The target was the DUF3892 domain-containing protein from Kribbella.

Target sequence: MSLASQSMVLVTAIRLANGHDDLDGVTTVRWEGNAGPEESSIGDLVVWIARSRGHAYLQWPSGQRGPRLQVANQRTRRSVRSGLTADGSDGLLSLPRF

Starting minibinder sequence: LLRIMRRALEEMRRARDRAYPLVTNRLRIARDIYIEEGDEKQAKDMVRMIIEGLRIFIERVGSSPTAEEFIRELEKAATDEEALKRLIRAVGRL

All structures and effects described here came from comparing computed predictions, and none was measured.

The first mutant carried p.Asp32Glu/p.Lys41Leu/p.Asp45Pro, and its predicted affinity for the target was maintained. In the binder's second helix, Glu32 kept the salt bridge that aspartate had made with target Arg65. In the third helix, position 41 made no steady contact either way, and position 45 only grazed the target. The binder shifted, gaining contacts through Pro21 and Asn25 while losing some through Leu22, Ile29 and Ile33. These changes may have offset one another, and the starting design remained the template.

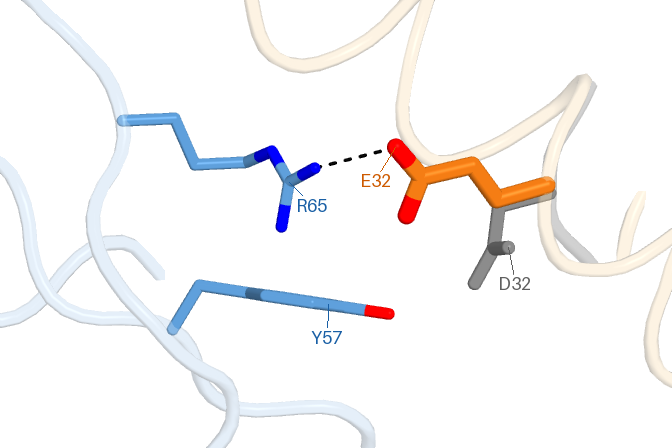
Replacement p.Asp32Glu near target Tyr57 and Arg65, with the old binder laid onto the new pose, the old side chain gray, the new one orange and target residues blue. Dashes in these pictures mark polar contacts in a single prediction; the discussion ignores those that don't recur across predictions.

With p.Gln42Leu, in the third helix, predicted binding went up. Glutamine had rested against target Met8 and His55 and hydrogen-bonded to the histidine. Leucine gave up that bond but touched both residues and also target Tyr57. A nonpolar side chain probably suited this patch of methionine and aromatic rings better than an amide did. This mutant became the template.

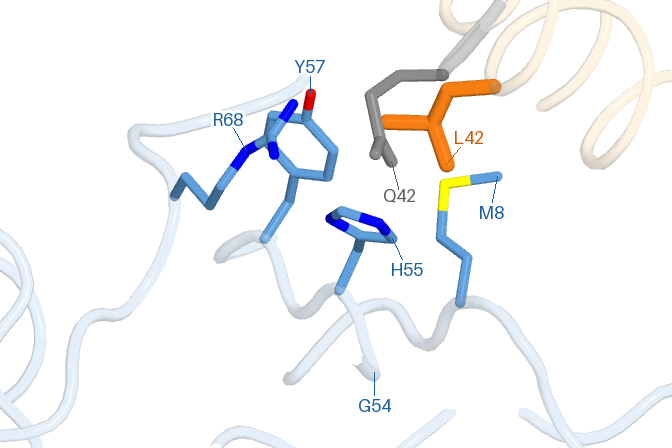
Replacement p.Gln42Leu with target Met8, His55 and Tyr57.

In the modelled complex, the p.Leu42Met mutant bound about as favorably as the template. Methionine lay against the same target residues as leucine, Met8, His55 and Tyr57, suggesting that nonpolar character mattered more here than exact shape. Leucine was retained.

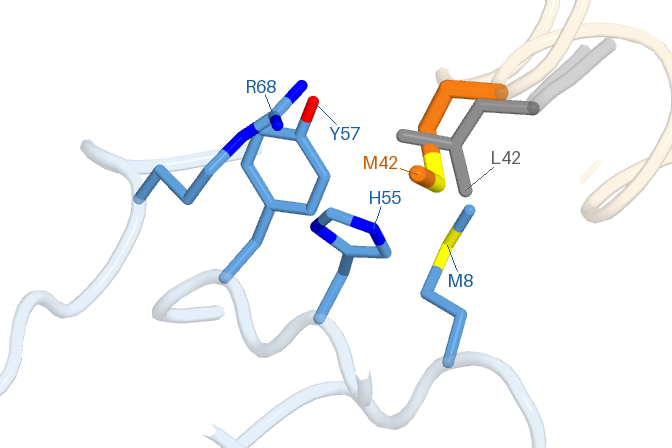
Replacement p.Leu42Met with target Met8, His55 and Tyr57.

The p.Asp32Glu/p.Ile33Val/p.Ile56Lys mutant's predicted engagement with the target intensified. Glu32 preserved the salt bridge to target Arg65. Its neighbor Val33 lost isoleucine's contacts with target Met8 and Tyr57 and only brushed His55, while Lys56, in the third helix, lay against target Asn34 as isoleucine had. The binder shifted so that Pro21 met target Gly63, and Asn25 touched target Leu10 and hydrogen-bonded to Gln59, although Leu22 and Arg26 lost contacts with the target's Glu32. A similar shift had brought no gain in the first mutant, and no single replacement could be credited. All three entered the template.

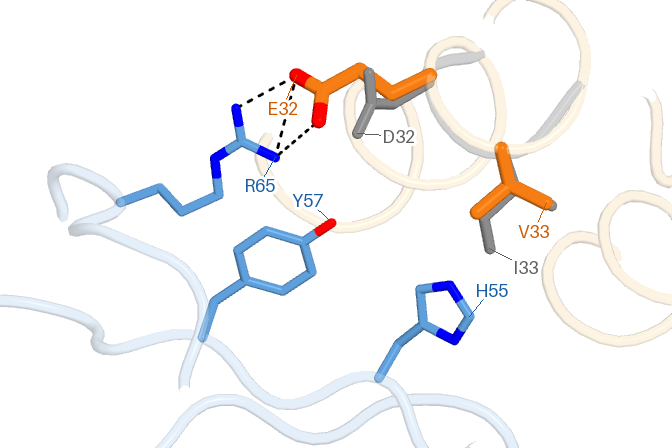
Replacements p.Ile33Val and p.Asp32Glu near target His55, Tyr57 and Arg65, with the old binder laid onto the new pose.

Against the target, the p.Pro21Asn form was predicted to perform better than the template. Both side chains lay against target Gly63, and binder Leu22 regained its contact with the target's Glu32. Proline lacks the backbone hydrogen that helical bonding requires, so removing it may have let the second helix settle more comfortably. Asn21 was carried forward.

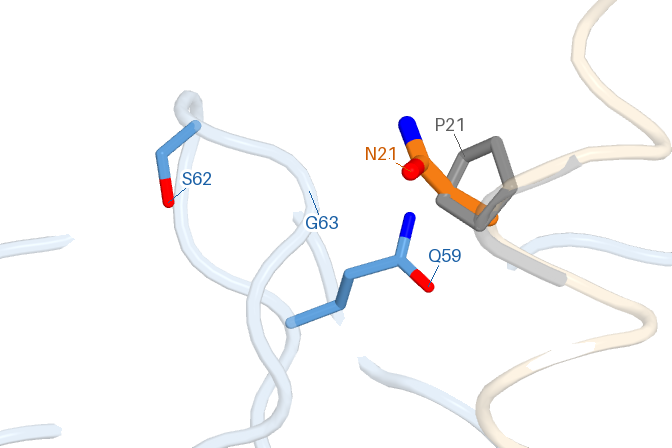
Replacement p.Pro21Asn with target Gln59, Ser62 and Gly63.

The p.Glu37Ile mutant's predicted affinity decreased sharply. At the end of the second helix, glutamate had rested against target His55, hydrogen-bonded to it and formed a salt bridge with target Arg68. Isoleucine could make neither polar interaction and scarcely reached the histidine. Losing both probably explained the fall, and Glu37 stayed.

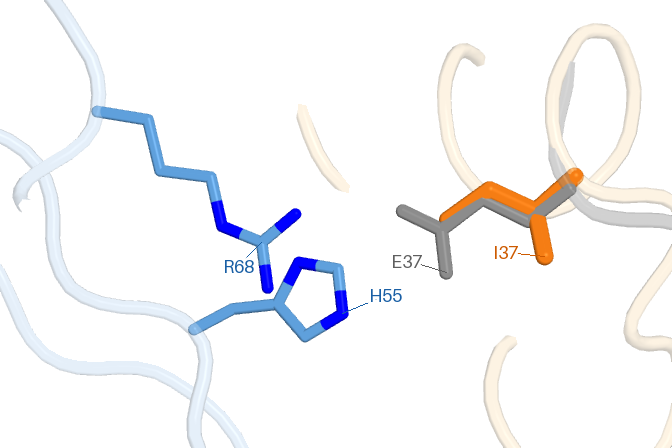
Replacement p.Glu37Ile with target His55 and Arg68.

With p.Met49Gln, in the third helix, modelled binding rose. Methionine had lain along target Gln6, Ser7 and Met8, with a hydrogen bond from its backbone to target Asn34. Glutamine lost that bond but stayed against Gln6 and Met8, hydrogen-bonding to Gln6 and to the backbone of Ser7 and Met8. An amide can both donate and accept hydrogen bonds, which probably suited this exposed stretch of target backbone. Gln49 joined the template.

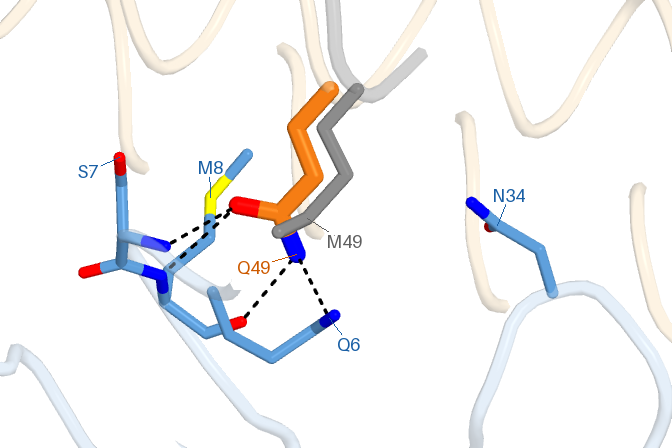
Replacement p.Met49Gln with target Gln6, Ser7, Met8 and Asn34.

In the computed complex, the p.Asp45Ser mutant bound about as well as the template. Aspartate had only grazed target Ser7, whereas serine hydrogen-bonded to it, and binder Glu52 gained a bond to target Asn34. Such bonds at the rim of an interface may do little more than replace bonds to water. Asp45 was kept.

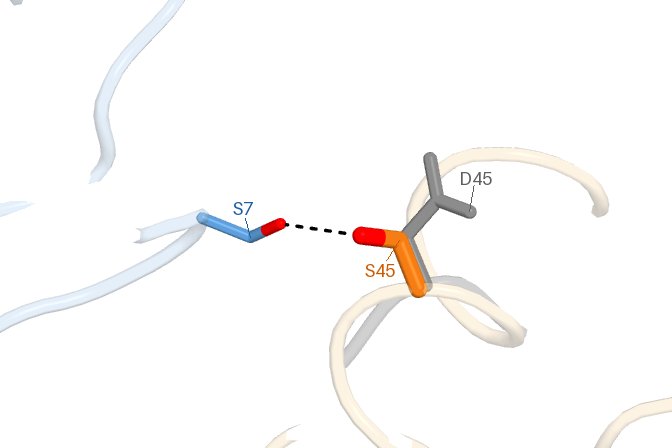
Replacement p.Asp45Ser with target Ser7.

The p.Glu52Arg mutant's engagement with the target likely remained steady. In the third helix, glutamate had made only glancing contact with target Asn34, while the longer arginine hydrogen-bonded to the backbone of target Ser5. Neither the new bond nor the reversed charge seemed to matter much, and the template was unchanged.

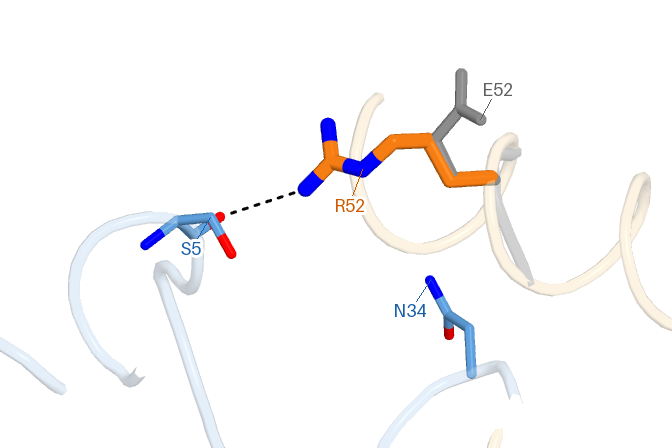
Replacement p.Glu52Arg with target Ser5 and Asn34.

The p.Lys56Gln form was predicted to perform on a par with the template. Glutamine rested against target Asn34, as lysine and the original isoleucine had done. This contact apparently did not require a positive charge. Lys56 remained.

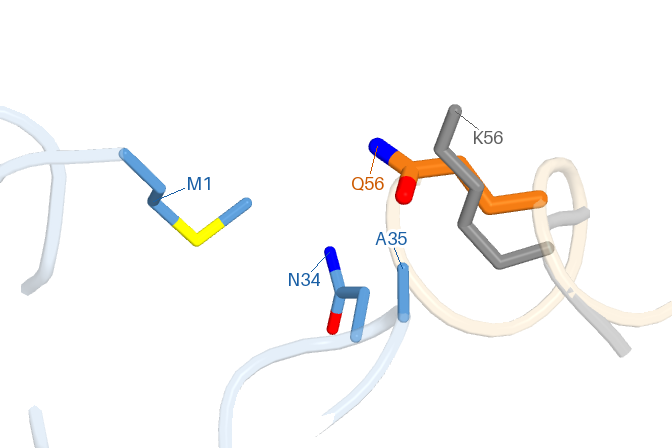
Replacement p.Lys56Gln with target Asn34 and Ala35.

The p.Glu52Pro mutant's computed affinity decreased. Proline made fuller contact with target Asn34 than glutamate had, but one turn away, binder Gln49 exchanged its bonds to target Gln6 and the Met8 backbone for bonds to Ser7 and the Ser5 backbone. Binder Leu22 also lost its contact with the target's Glu32. Since arginine had been tolerated here, distortion of the third helix by proline was a likelier cause than loss of the acid. The replacement was discarded.

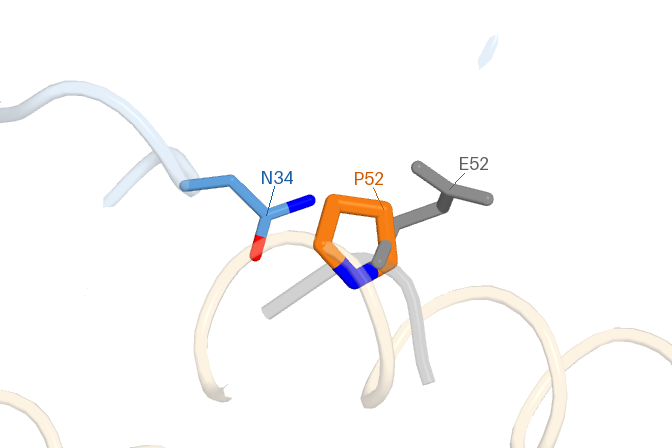
Replacement p.Glu52Pro with target Asn34.

With p.Arg60Asn, further along the third helix, predicted binding stayed put. Arginine had hydrogen-bonded to the backbone of target Asn34, whereas the shorter asparagine made no lasting contact. Binder Lys56 gained a contact with target Ala35. Either this compensated or the arginine's bond had been worth little. The template kept Arg60.

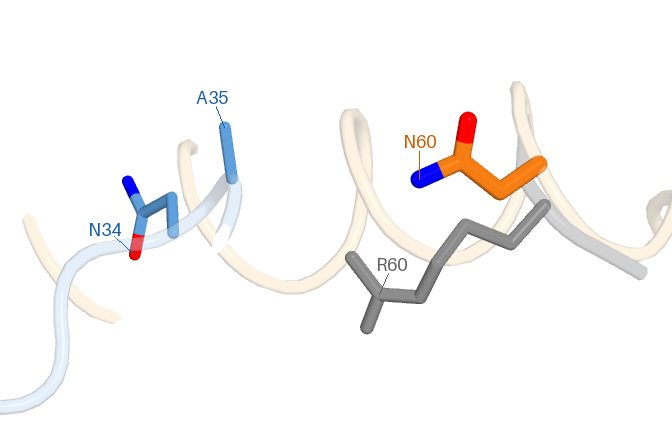
Replacement p.Arg60Asn with target Asn34 and Ala35.

In the modelled complex, the p.Ile29Phe mutant bound far less favorably than the template. Isoleucine, in the second helix, had nestled against target Met8, Tyr57 and Arg65. With phenylalanine the binder could not be placed reliably, so no new contacts could be read. The rigid ring may have been too bulky for the space, and Ile29 was retained.

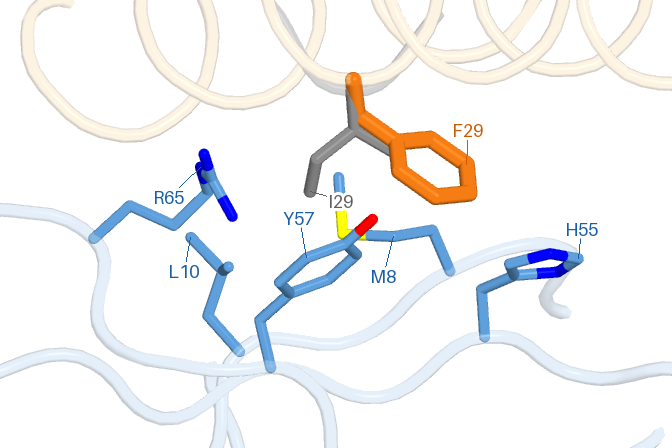
Replacement p.Ile29Phe with target Met8, Tyr57 and Arg65.

The p.Met46Val mutant's predicted engagement faded markedly. From the third helix, methionine had stretched across target Ser7, Met8 and His55, but valine only just reached Met8. Other contacts loosened too, and Asp39, in the binder's loop, lost its salt bridge to target Arg53. Short, branched valine probably could not fill the space that methionine occupied. Met46 stayed.

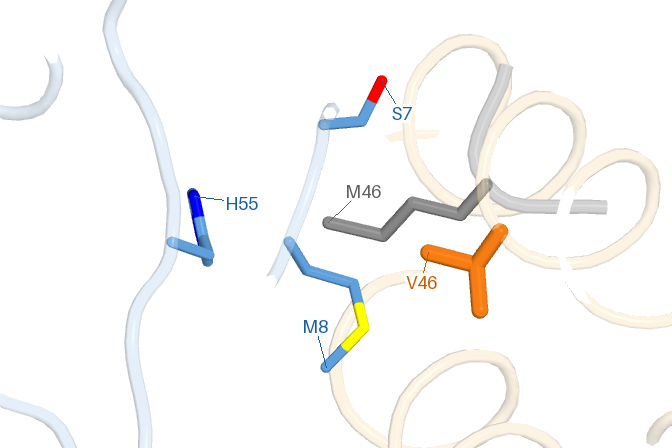
Replacement p.Met46Val with target Ser7, Met8 and His55.

The p.Glu32Arg/p.Gln49Gly/p.Arg60Gln form was predicted to perform far worse than the template. Arg32 put a positive charge beside target Arg65 where there had been a salt bridge. Gly49 lost the glutamine's bonds to target Gln6, Ser7 and Met8 and only brushed Asn34, while Gln60 lost the bond to the Asn34 backbone. Because asparagine had been tolerated at position 60, the other two replacements were the likelier causes, although their effects could not be separated. None was kept.

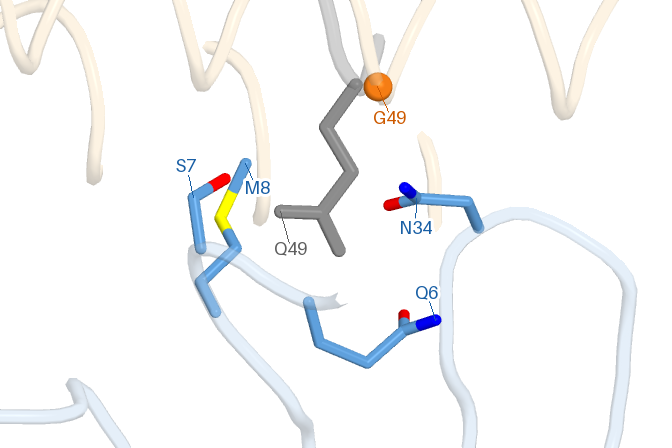
Replacement p.Gln49Gly with target Gln6, Ser7, Met8 and Asn34.

The p.Arg28Glu mutant's predicted affinity was maintained. In the second helix, arginine had hardly touched target Arg65, whereas glutamate formed a salt bridge with it. Binder Glu32 already paired with that arginine, so a second acid may have had little to add. The template was unchanged.

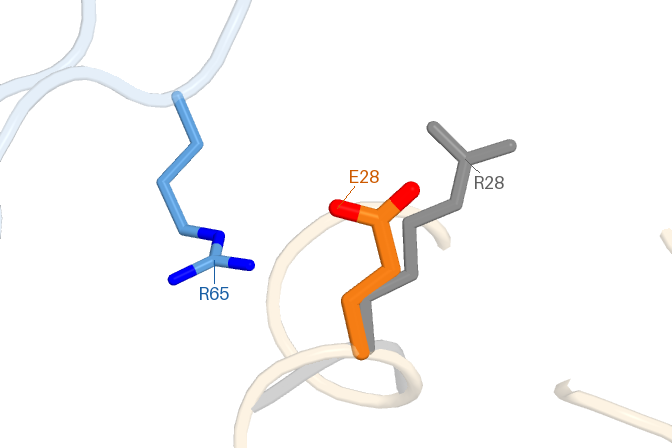
Replacement p.Arg28Glu with target Arg65.

The best design was therefore p.Pro21Asn/p.Asp32Glu/p.Ile33Val/p.Gln42Leu/p.Met49Gln/p.Ile56Lys. It was predicted to bind far better than the starting design, and its interface was modelled with confidence.

Final sequence: LLRIMRRALEEMRRARDRAYNLVTNRLRIAREVYIEEGDEKLAKDMVRQIIEGLRKFIERVGSSPTAEEFIRELEKAATDEEALKRLIRAVGRL

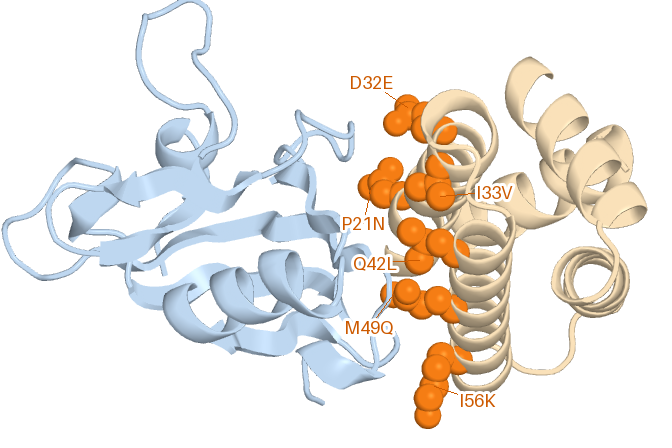
The whole final complex, with the target pale blue, the binder pale orange and the side chains that differ from the start as orange spheres.

Overall, the predictions favored a binder that covered the target's Met8, His55 and Tyr57 with well-fitted nonpolar side chains: isoleucine rather than a bulky ring at binder position 29, and long methionine rather than valine at 46. Leucine or methionine was favored at 42 in the early pose, although Leu42 was no longer a steady contact in the final one.

Around this center, the predictions favored an acid at binder position 37 for target His55 and Arg68, glutamine at 49 for the stretch from target Gln6 to Met8, and asparagine over proline at 21. An acid at 32 consistently paired with target Arg65. Binder Arg18, Asn25, Arg26 and Asp39 also made polar contacts, with target Glu32, Gln59, Asn34 and Arg53 respectively, but were never varied.

Binder positions 28, 45, 52, 56 and 60 accepted other polar residues, and extra bonds from 28, 45 or 52 brought no clear gain. The predictions argued against proline at 52, a nonpolar residue at 37, and combining a positive charge at 32 with the loss of the side chain at 49.